Student: The target is the putative proteic killer suppression protein from Microbacterium: MQLQFGDEELEHLAYETVSGADGWPAPLLRRYRRVLQMISAATSPADLEALLSLRVLSAPSGVASGATLRIDDEHRLRVSYPRVNSGAVAVIEAVEQD

The starting antibody Fv is: VH: QVQLVQSGAEVKKPGSSVKVSCKASGGISRRYNASWVRQAPGQGLEWMGWINRRRGITNYAQKFQGRVIITADESSNTAYMELNSLKSEDTAVYYCAKINGIFDSSTETINNLVFEIWGQGTMVTVSS VL: DIVLTQTPLSLPVSLGDQASISCRSSQSLLDSNGITSLHWYLQKPGQSPKLLIYKLSNRESGVPDRFSGSGSGTDFTLKISRVEAEDLGVYFCSQGLSGESITFGAGTKLELK

In silico complex, binder last:
Amino acid sequence: MQLQFGDEELEHLAYETVSGADGWPAPLLRRYRRVLQMISAATSPADLEALLSLRVLSAPSGVASGATLRIDDEHRLRVSYPRVNSGAVAVIEAVEQD
Amino acid sequence: QVQLVQSGAEVKKPGSSVKVSCKASGGISRRYNASWVRQAPGQGLEWMGWINRRRGITNYAQKFQGRVIITADESSNTAYMELNSLKSEDTAVYYCAKINGIFDSSTETINNLVFEIWGQGTMVTVSS
Amino acid sequence: DIVLTQTPLSLPVSLGDQASISCRSSQSLLDSNGITSLHWYLQKPGQSPKLLIYKLSNRESGVPDRFSGSGSGTDFTLKISRVEAEDLGVYFCSQGLSGESITFGAGTKLELK
């Protein structure tokens, strides 16, 4: 799916070098980027759920507009799936602490 | 779980200034883009402005342009809002909020802006 | 500035009722990427606002599935399938399409009959 970001800081963490106390712990950053890589490689939300290595925590009931994915034992990623004219888009909305 | 904790209530005289602080605690990110929203007693919500801390860019609602200054201190994870030339109609609860959005380099604005997390509010009373 | 008009301004209900709140925008809130920048907040008595629904229909974490957002273009609806006591308060719609101007509806007070 094509990646988009709901917040500039999440995009910066995905692609940029982060240093010092301003960044995430290195294990969390590696897991976050790994999960993004899997979302990018998936062709649809259903394809992503079929991979199951992401520990999908919840998908909205009814019309699937997003999902919550496990990053690590303490953190989860919220993703939304807006309806677009062609292709599939995943918007990276938040990383939440349990 | 990010929490925003604001400075305490203030009573001010007309013509003076107020500076309200908003400190982020908890969570995994030390940087956050901040916005300020106020609510007069019994009234609705009124947006005042935001700061994009990474880029050092601010934007203010037209009503407050020239009176409001929004700043941030990265070393303390704290945002500030200063409102100058206070009037009795500035009596309100002032909220800070952590905002999400997409920076658009062509317009230098944060688009698709949403107020994700709100502080507890700071009552500012301006006595005439 | 984009004007958001909420109706009704006051919505008396009994617990267990379905509730529906309208927000109309003076112009389209759809961006070039197909994202609708319309959000809903709940302010419970004596509390700060809290995000309920973002970008038209996405529930924030911890928001029960009895809340749903829908709409298109300029007409938007927040629905509560079964009102509970913790749902009482003032509901605001907000638009964040362009960061040059962020606006709120006037609010809808959900209250007991």

Tutor: All structures and binding effects discussed here are computed predictions, not measurements.

Student: Numbering sequentially along the heavy chain (HC) and light chain (LC), the first step combines HC R31K and LC S61N. What happens?

Tutor: Predicted binding is essentially unchanged, so the starting design remains the template. In CDR-H1, Lys31 keeps the salt bridge that arginine makes with target Asp22, as suits another positive side chain. In CDR-L2, position 61 trades a hydrogen bond to target Glu96 for packing against that residue and target Arg78.

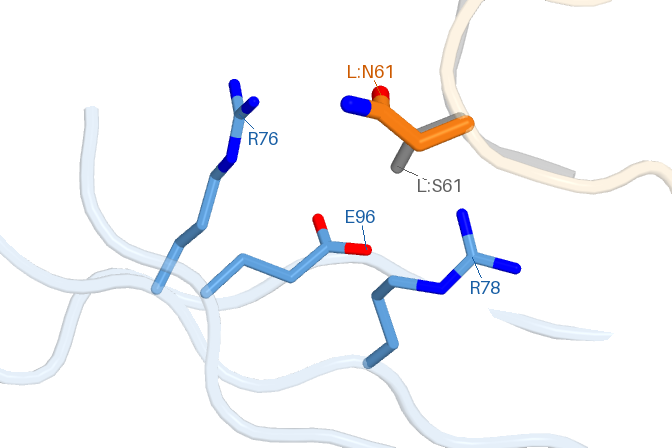
LC S61N near target Arg76, Arg78 and Glu96, with the old side chain gray, the new one orange and target residues blue. The close-ups each come from a single predicted structure, whose polar contacts are dashed; only those that persist from model to model count as bonds in the text.

Student: What about HC I99V, in CDR-H3?

Tutor: It improves predicted binding and becomes the template. HC Ile99 only grazes target Asp7, valine makes no steady contact, and HC Gly101 loses a backbone hydrogen bond to target Gly6. The contacts don't explain the gain.

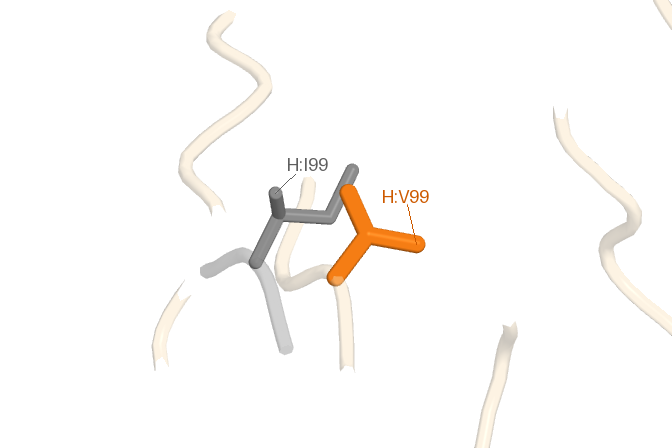
HC I99V, with no target residue close enough to be drawn.

Student: Next come HC I110P and LC S61A.

Tutor: Predicted binding is reduced, and both are dropped. Proline gives up a faint contact with target Glu8 and may constrain CDR-H3. Alanine cannot make serine's hydrogen bond to target Glu96, and LC Glu60 now sits near that same negative residue. Either mutation could be responsible.

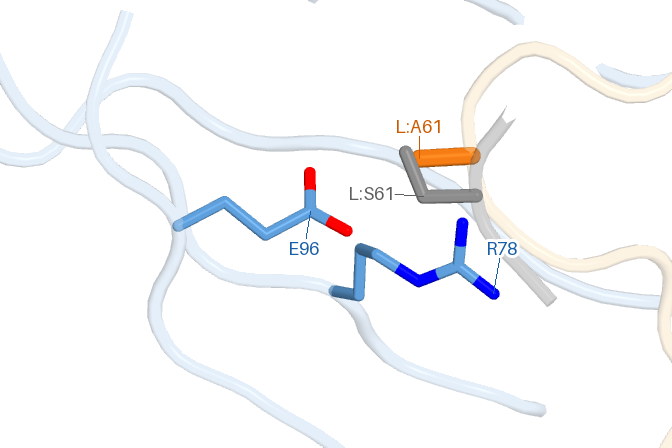
LC S61A beside target Arg78 and Glu96.

Student: How do HC R54Y and HC N100Q fare together?

Tutor: They sharply reduce predicted binding, so the template stays. HC Arg54, in CDR-H2, forms salt bridges with target Glu8 and Glu9 and a hydrogen bond to His12, all on a helix, while HC Asn100 rests against target Asp7. The variant has no reliable pose. Losing a positive charge beside those glutamates is a plausible cause, though the pair doesn't isolate it.

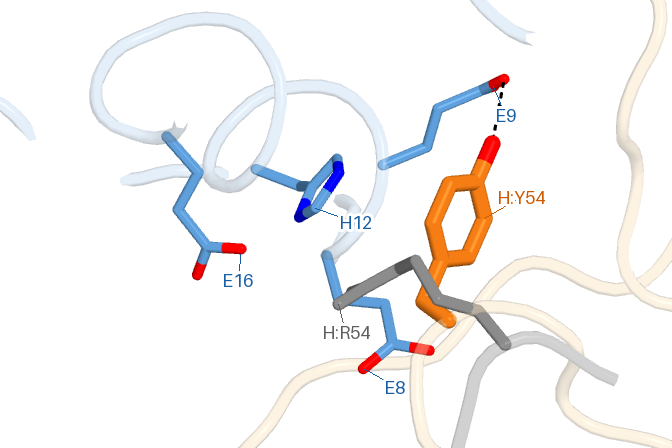
HC R54Y with target Glu8, Glu9, His12 and Glu16.

Student: And HC R54H with LC S61R?

Tutor: Again predicted binding is greatly reduced, and neither is kept. The model cannot place this variant with confidence, so its contacts are unknown. Histidine is shorter than arginine and mostly neutral, probably a poor partner for the glutamates, but the replacement of LC Ser61 may also matter.

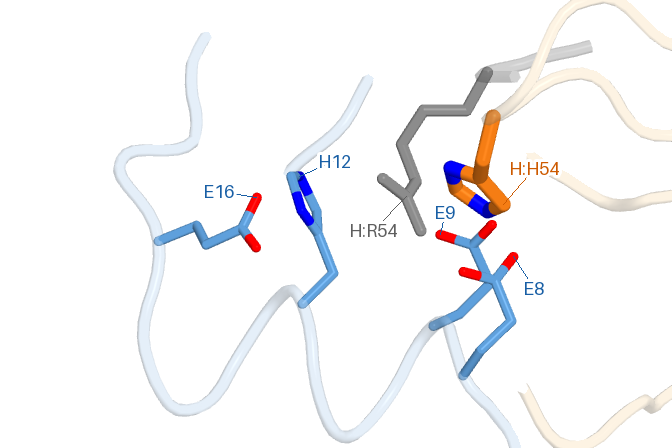
HC R54H laid onto the earlier design's pose, near target Glu8, Glu9, His12 and Glu16.

Student: What comes of HC S29L plus HC E116W?

Tutor: Predicted binding is improved, and both enter the template. HC Glu116, in CDR-H3, has no steady target contact, whereas tryptophan lies against target Glu93 and Ala94. HC Leu29 loses serine's slight touch on target Trp24, and HC Ile102 shifts from target Gly6 to Phe5 and Glu8. A broad ring replacing a negative charge near an acidic surface seems the likelier contributor, but the credit can't be divided.

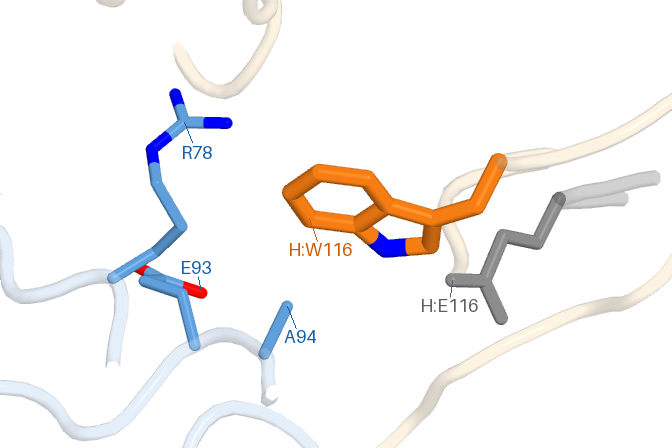
HC E116W with target Arg78, Glu93 and Ala94.

Student: Suppose the only mutation is HC N52Y.

Tutor: That reduces predicted binding and is discarded. HC Asn52, in CDR-H2, hydrogen-bonds to target Glu8. Tyrosine also makes a hydrogen bond there and adds packing, so the contacts don't account for the decline. Perhaps the ring is harder to accommodate.

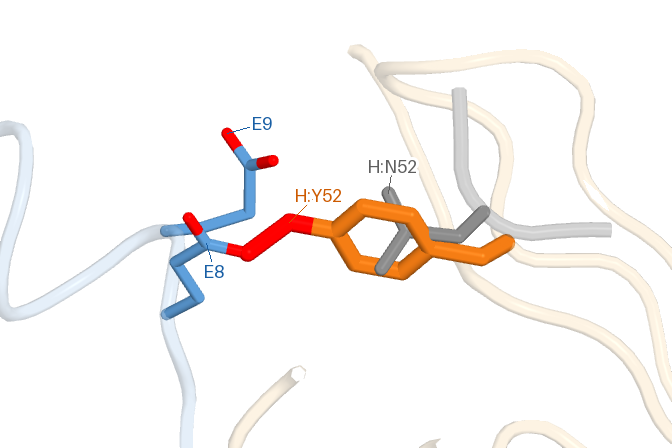
HC N52Y beside target Glu8 and Glu9.

Student: What does HC R54A do alone?

Tutor: Predicted binding is heavily reduced, so arginine stays. In the current template it bridges to target Glu9, hydrogen-bonds to His12 and packs against Glu8 and His12. Alanine merely brushes Glu8. This step isolates the position, and suggests that a long, positive side chain is important here.

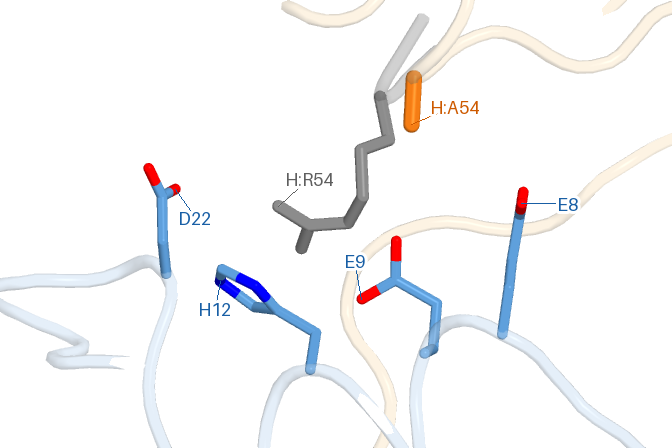
HC R54A with target Glu8, Glu9, His12 and Asp22.

Student: Now take HC N100Y and HC G101P.

Tutor: The pair brings a large reduction in predicted binding and is set aside. In the template, HC Asn100 lies against target Asp7, and HC Gly101 makes a backbone hydrogen bond with target Glu8. No dependable pose emerges for the variant. Proline lacks an amide hydrogen and restricts the backbone, while tyrosine adds bulk, so either might disrupt this close approach.

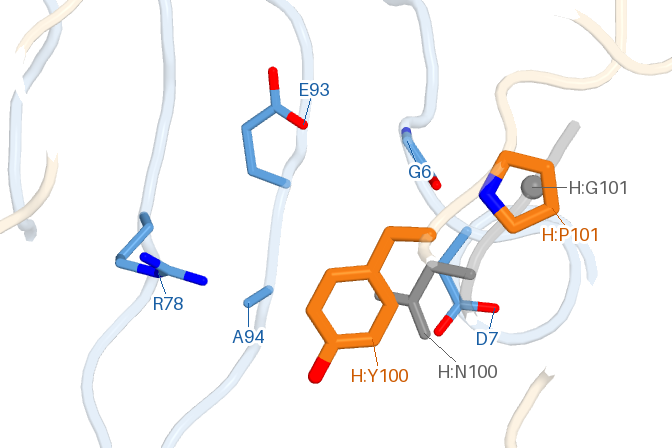
HC N100Y and G101P with target Gly6, Asp7, Arg78, Glu93 and Ala94.

Student: How about HC R30L with HC G101V?

Tutor: Predicted binding is reduced, leaving the template as it is. HC Arg30 scarcely reaches target Ala21, while leucine settles against target Glu9, Leu10, Leu13 and Trp24. HC Val101 keeps the backbone bond to target Glu8 and adds packing, but HC Ile102 slips from target Phe5 and Glu8 to Gly6. A branched residue may strain a loop suited to glycine, or the lost charge may matter. Added packing alone doesn't ensure a gain.

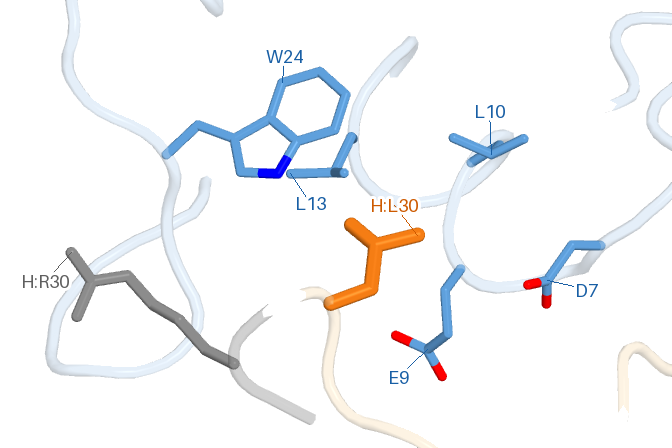
HC R30L, with the old binder laid onto the new pose, near target Asp7, Glu9, Leu10, Leu13 and Trp24.

Student: What follows from HC R55N and LC E60W?

Tutor: They reduce predicted binding severely and aren't carried forward. Each removes a salt bridge: HC Arg55 with target Glu8, and LC Glu60 with target Arg78. Asparagine finds no steady contact, and tryptophan only packs against Arg78. The bridges from HC Arg31 to target Asp22 and HC Arg54 to target Glu9 also disappear. Although HC Lys98 gains one to target Asp7, poorer charge pairing overall is a likely explanation.

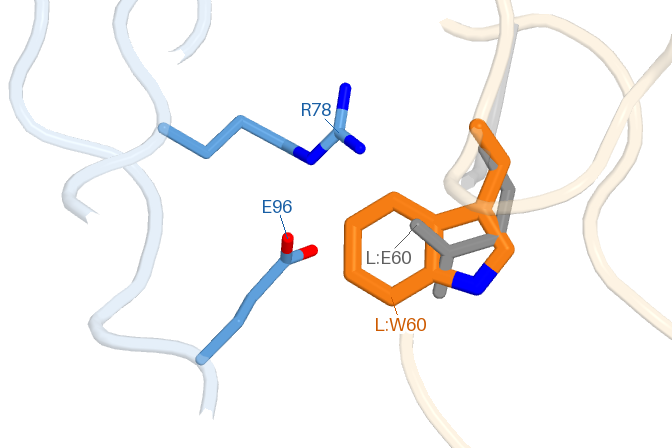
LC E60W beside target Arg78 and Glu96.

Student: Then there is HC R31Y with HC V99I, which restores the original isoleucine.

Tutor: Together they improve predicted binding and form the new template. Position 31 gives up its salt bridge to target Asp22, and the tyrosine packs against target Glu9 instead. Nearby, HC Leu29 reaches Glu9, HC Arg30 meets Asp22, and HC Ile28 gains a backbone hydrogen bond to target Trp24. Neither residue at HC 99 makes steady contact. A resettled CDR-H1 may explain the gain, though tyrosine's share isn't isolated.

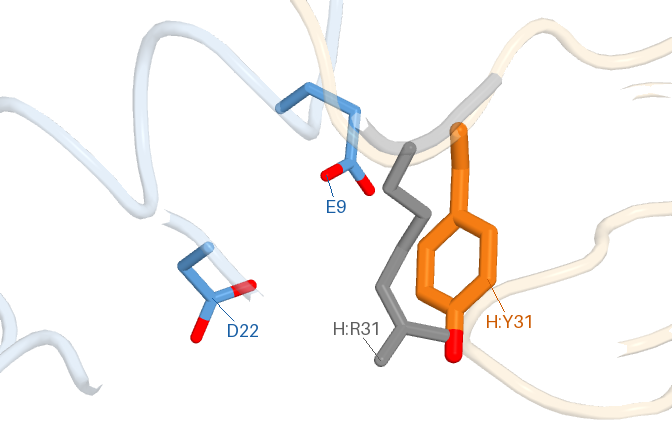
HC R31Y with target Glu9 and Asp22.

Student: What is the effect of HC I102D and LC Y54F?

Tutor: Predicted binding is strongly reduced, and both are rejected. HC Ile102 lightly touches target Gln4, Phe5 and Gly6, whereas aspartate puts a negative charge near target Glu93. At LC framework position 54, phenylalanine retains tyrosine's packing on target Ser80 and Glu93. That makes repulsion the more likely culprit, without clearing the LC mutation.

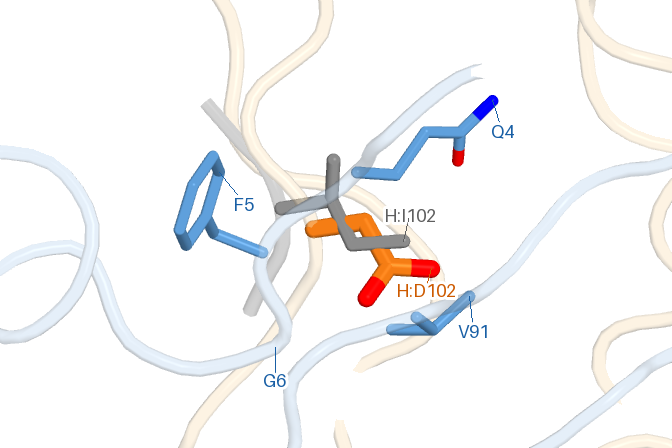
HC I102D with target Gln4, Phe5, Gly6 and Val91.

Student: And HC K98E combined with LC G34E?

Tutor: The result is a steep reduction in predicted binding, so the template holds. LC Glu34, in CDR-L1, turns a glancing contact into packing on target Val84 and Asn85, with hydrogen bonds to Asn85. However, HC 98 reverses its charge and loses its faint contact with target Asp7, while HC Trp116 leaves target Glu93 and LC Tyr54 leaves target Ser80. Extra negative charge may suit this surface poorly.

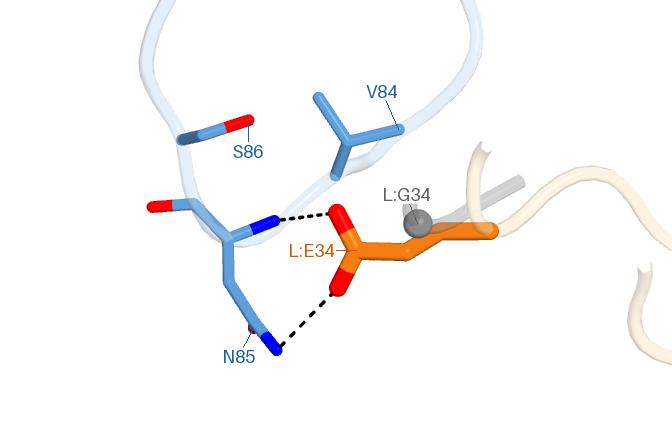
LC G34E with target Val84, Asn85 and Ser86.

Student: What happens with HC R54Q and HC R55H?

Tutor: Predicted binding is much reduced, and the arginines stay. In the template, HC Arg54 bridges to target Glu9 and Asp22, and HC Arg55 to target Glu8. Glutamine hydrogen-bonds to Glu9 and histidine to Glu8, but the salt bridges are gone. Polarity seemingly cannot stand in for charge here.

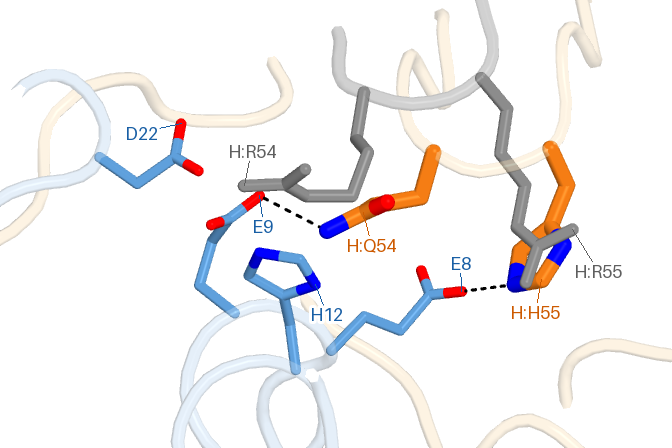
HC R54Q and R55H with target Glu8, Glu9, His12 and Asp22.

Student: Which design is best overall?

Tutor: The one carrying HC S29L, R31Y and E116W, with HC Ile99 restored and the LC unaltered. Its predicted binding is greatly improved over the start, and its modelled interface is confident: VH: QVQLVQSGAEVKKPGSSVKVSCKASGGILRYYNASWVRQAPGQGLEWMGWINRRRGITNYAQKFQGRVIITADESSNTAYMELNSLKSEDTAVYYCAKINGIFDSSTETINNLVFWIWGQGTMVTVSS VL: DIVLTQTPLSLPVSLGDQASISCRSSQSLLDSNGITSLHWYLQKPGQSPKLLIYKLSNRESGVPDRFSGSGSGTDFTLKISRVEAEDLGVYFCSQGLSGESITFGAGTKLELK

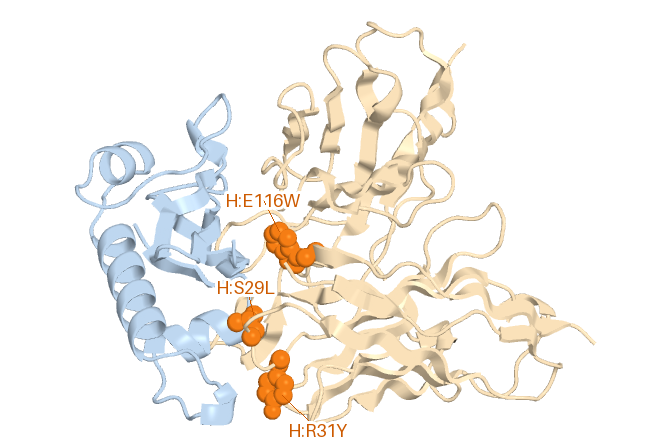
The final complex, with the target pale blue, the binder pale orange and side chains that differ from the start as orange spheres.

Student: So what does this target want from a binder?

Tutor: The predictions favor long, positive side chains facing target Glu8, Glu9 and Asp22. HC Arg54 has the clearest support, joined by HC Arg55 and Arg30, with compact HC Asn52 hydrogen-bonding to Glu8. They also favor packing from HC Ile28 on target Trp24, HC Leu29 and Tyr31 on target Glu9, and HC Trp116 and LC Tyr54 on target Glu93, though none is tested alone. LC Lys55 and Glu60 supply opposite charges for target Glu93 and Arg78, and HC Asn100 and Gly101 fit closely against the target's Gly6–Asp7 loop.

Judging by the predictions, and mostly from paired mutations, avoid neutralizing the CDR-H2 arginines, enlarging HC 52, 100 or 101, or placing acidic residues at HC 98 or 102.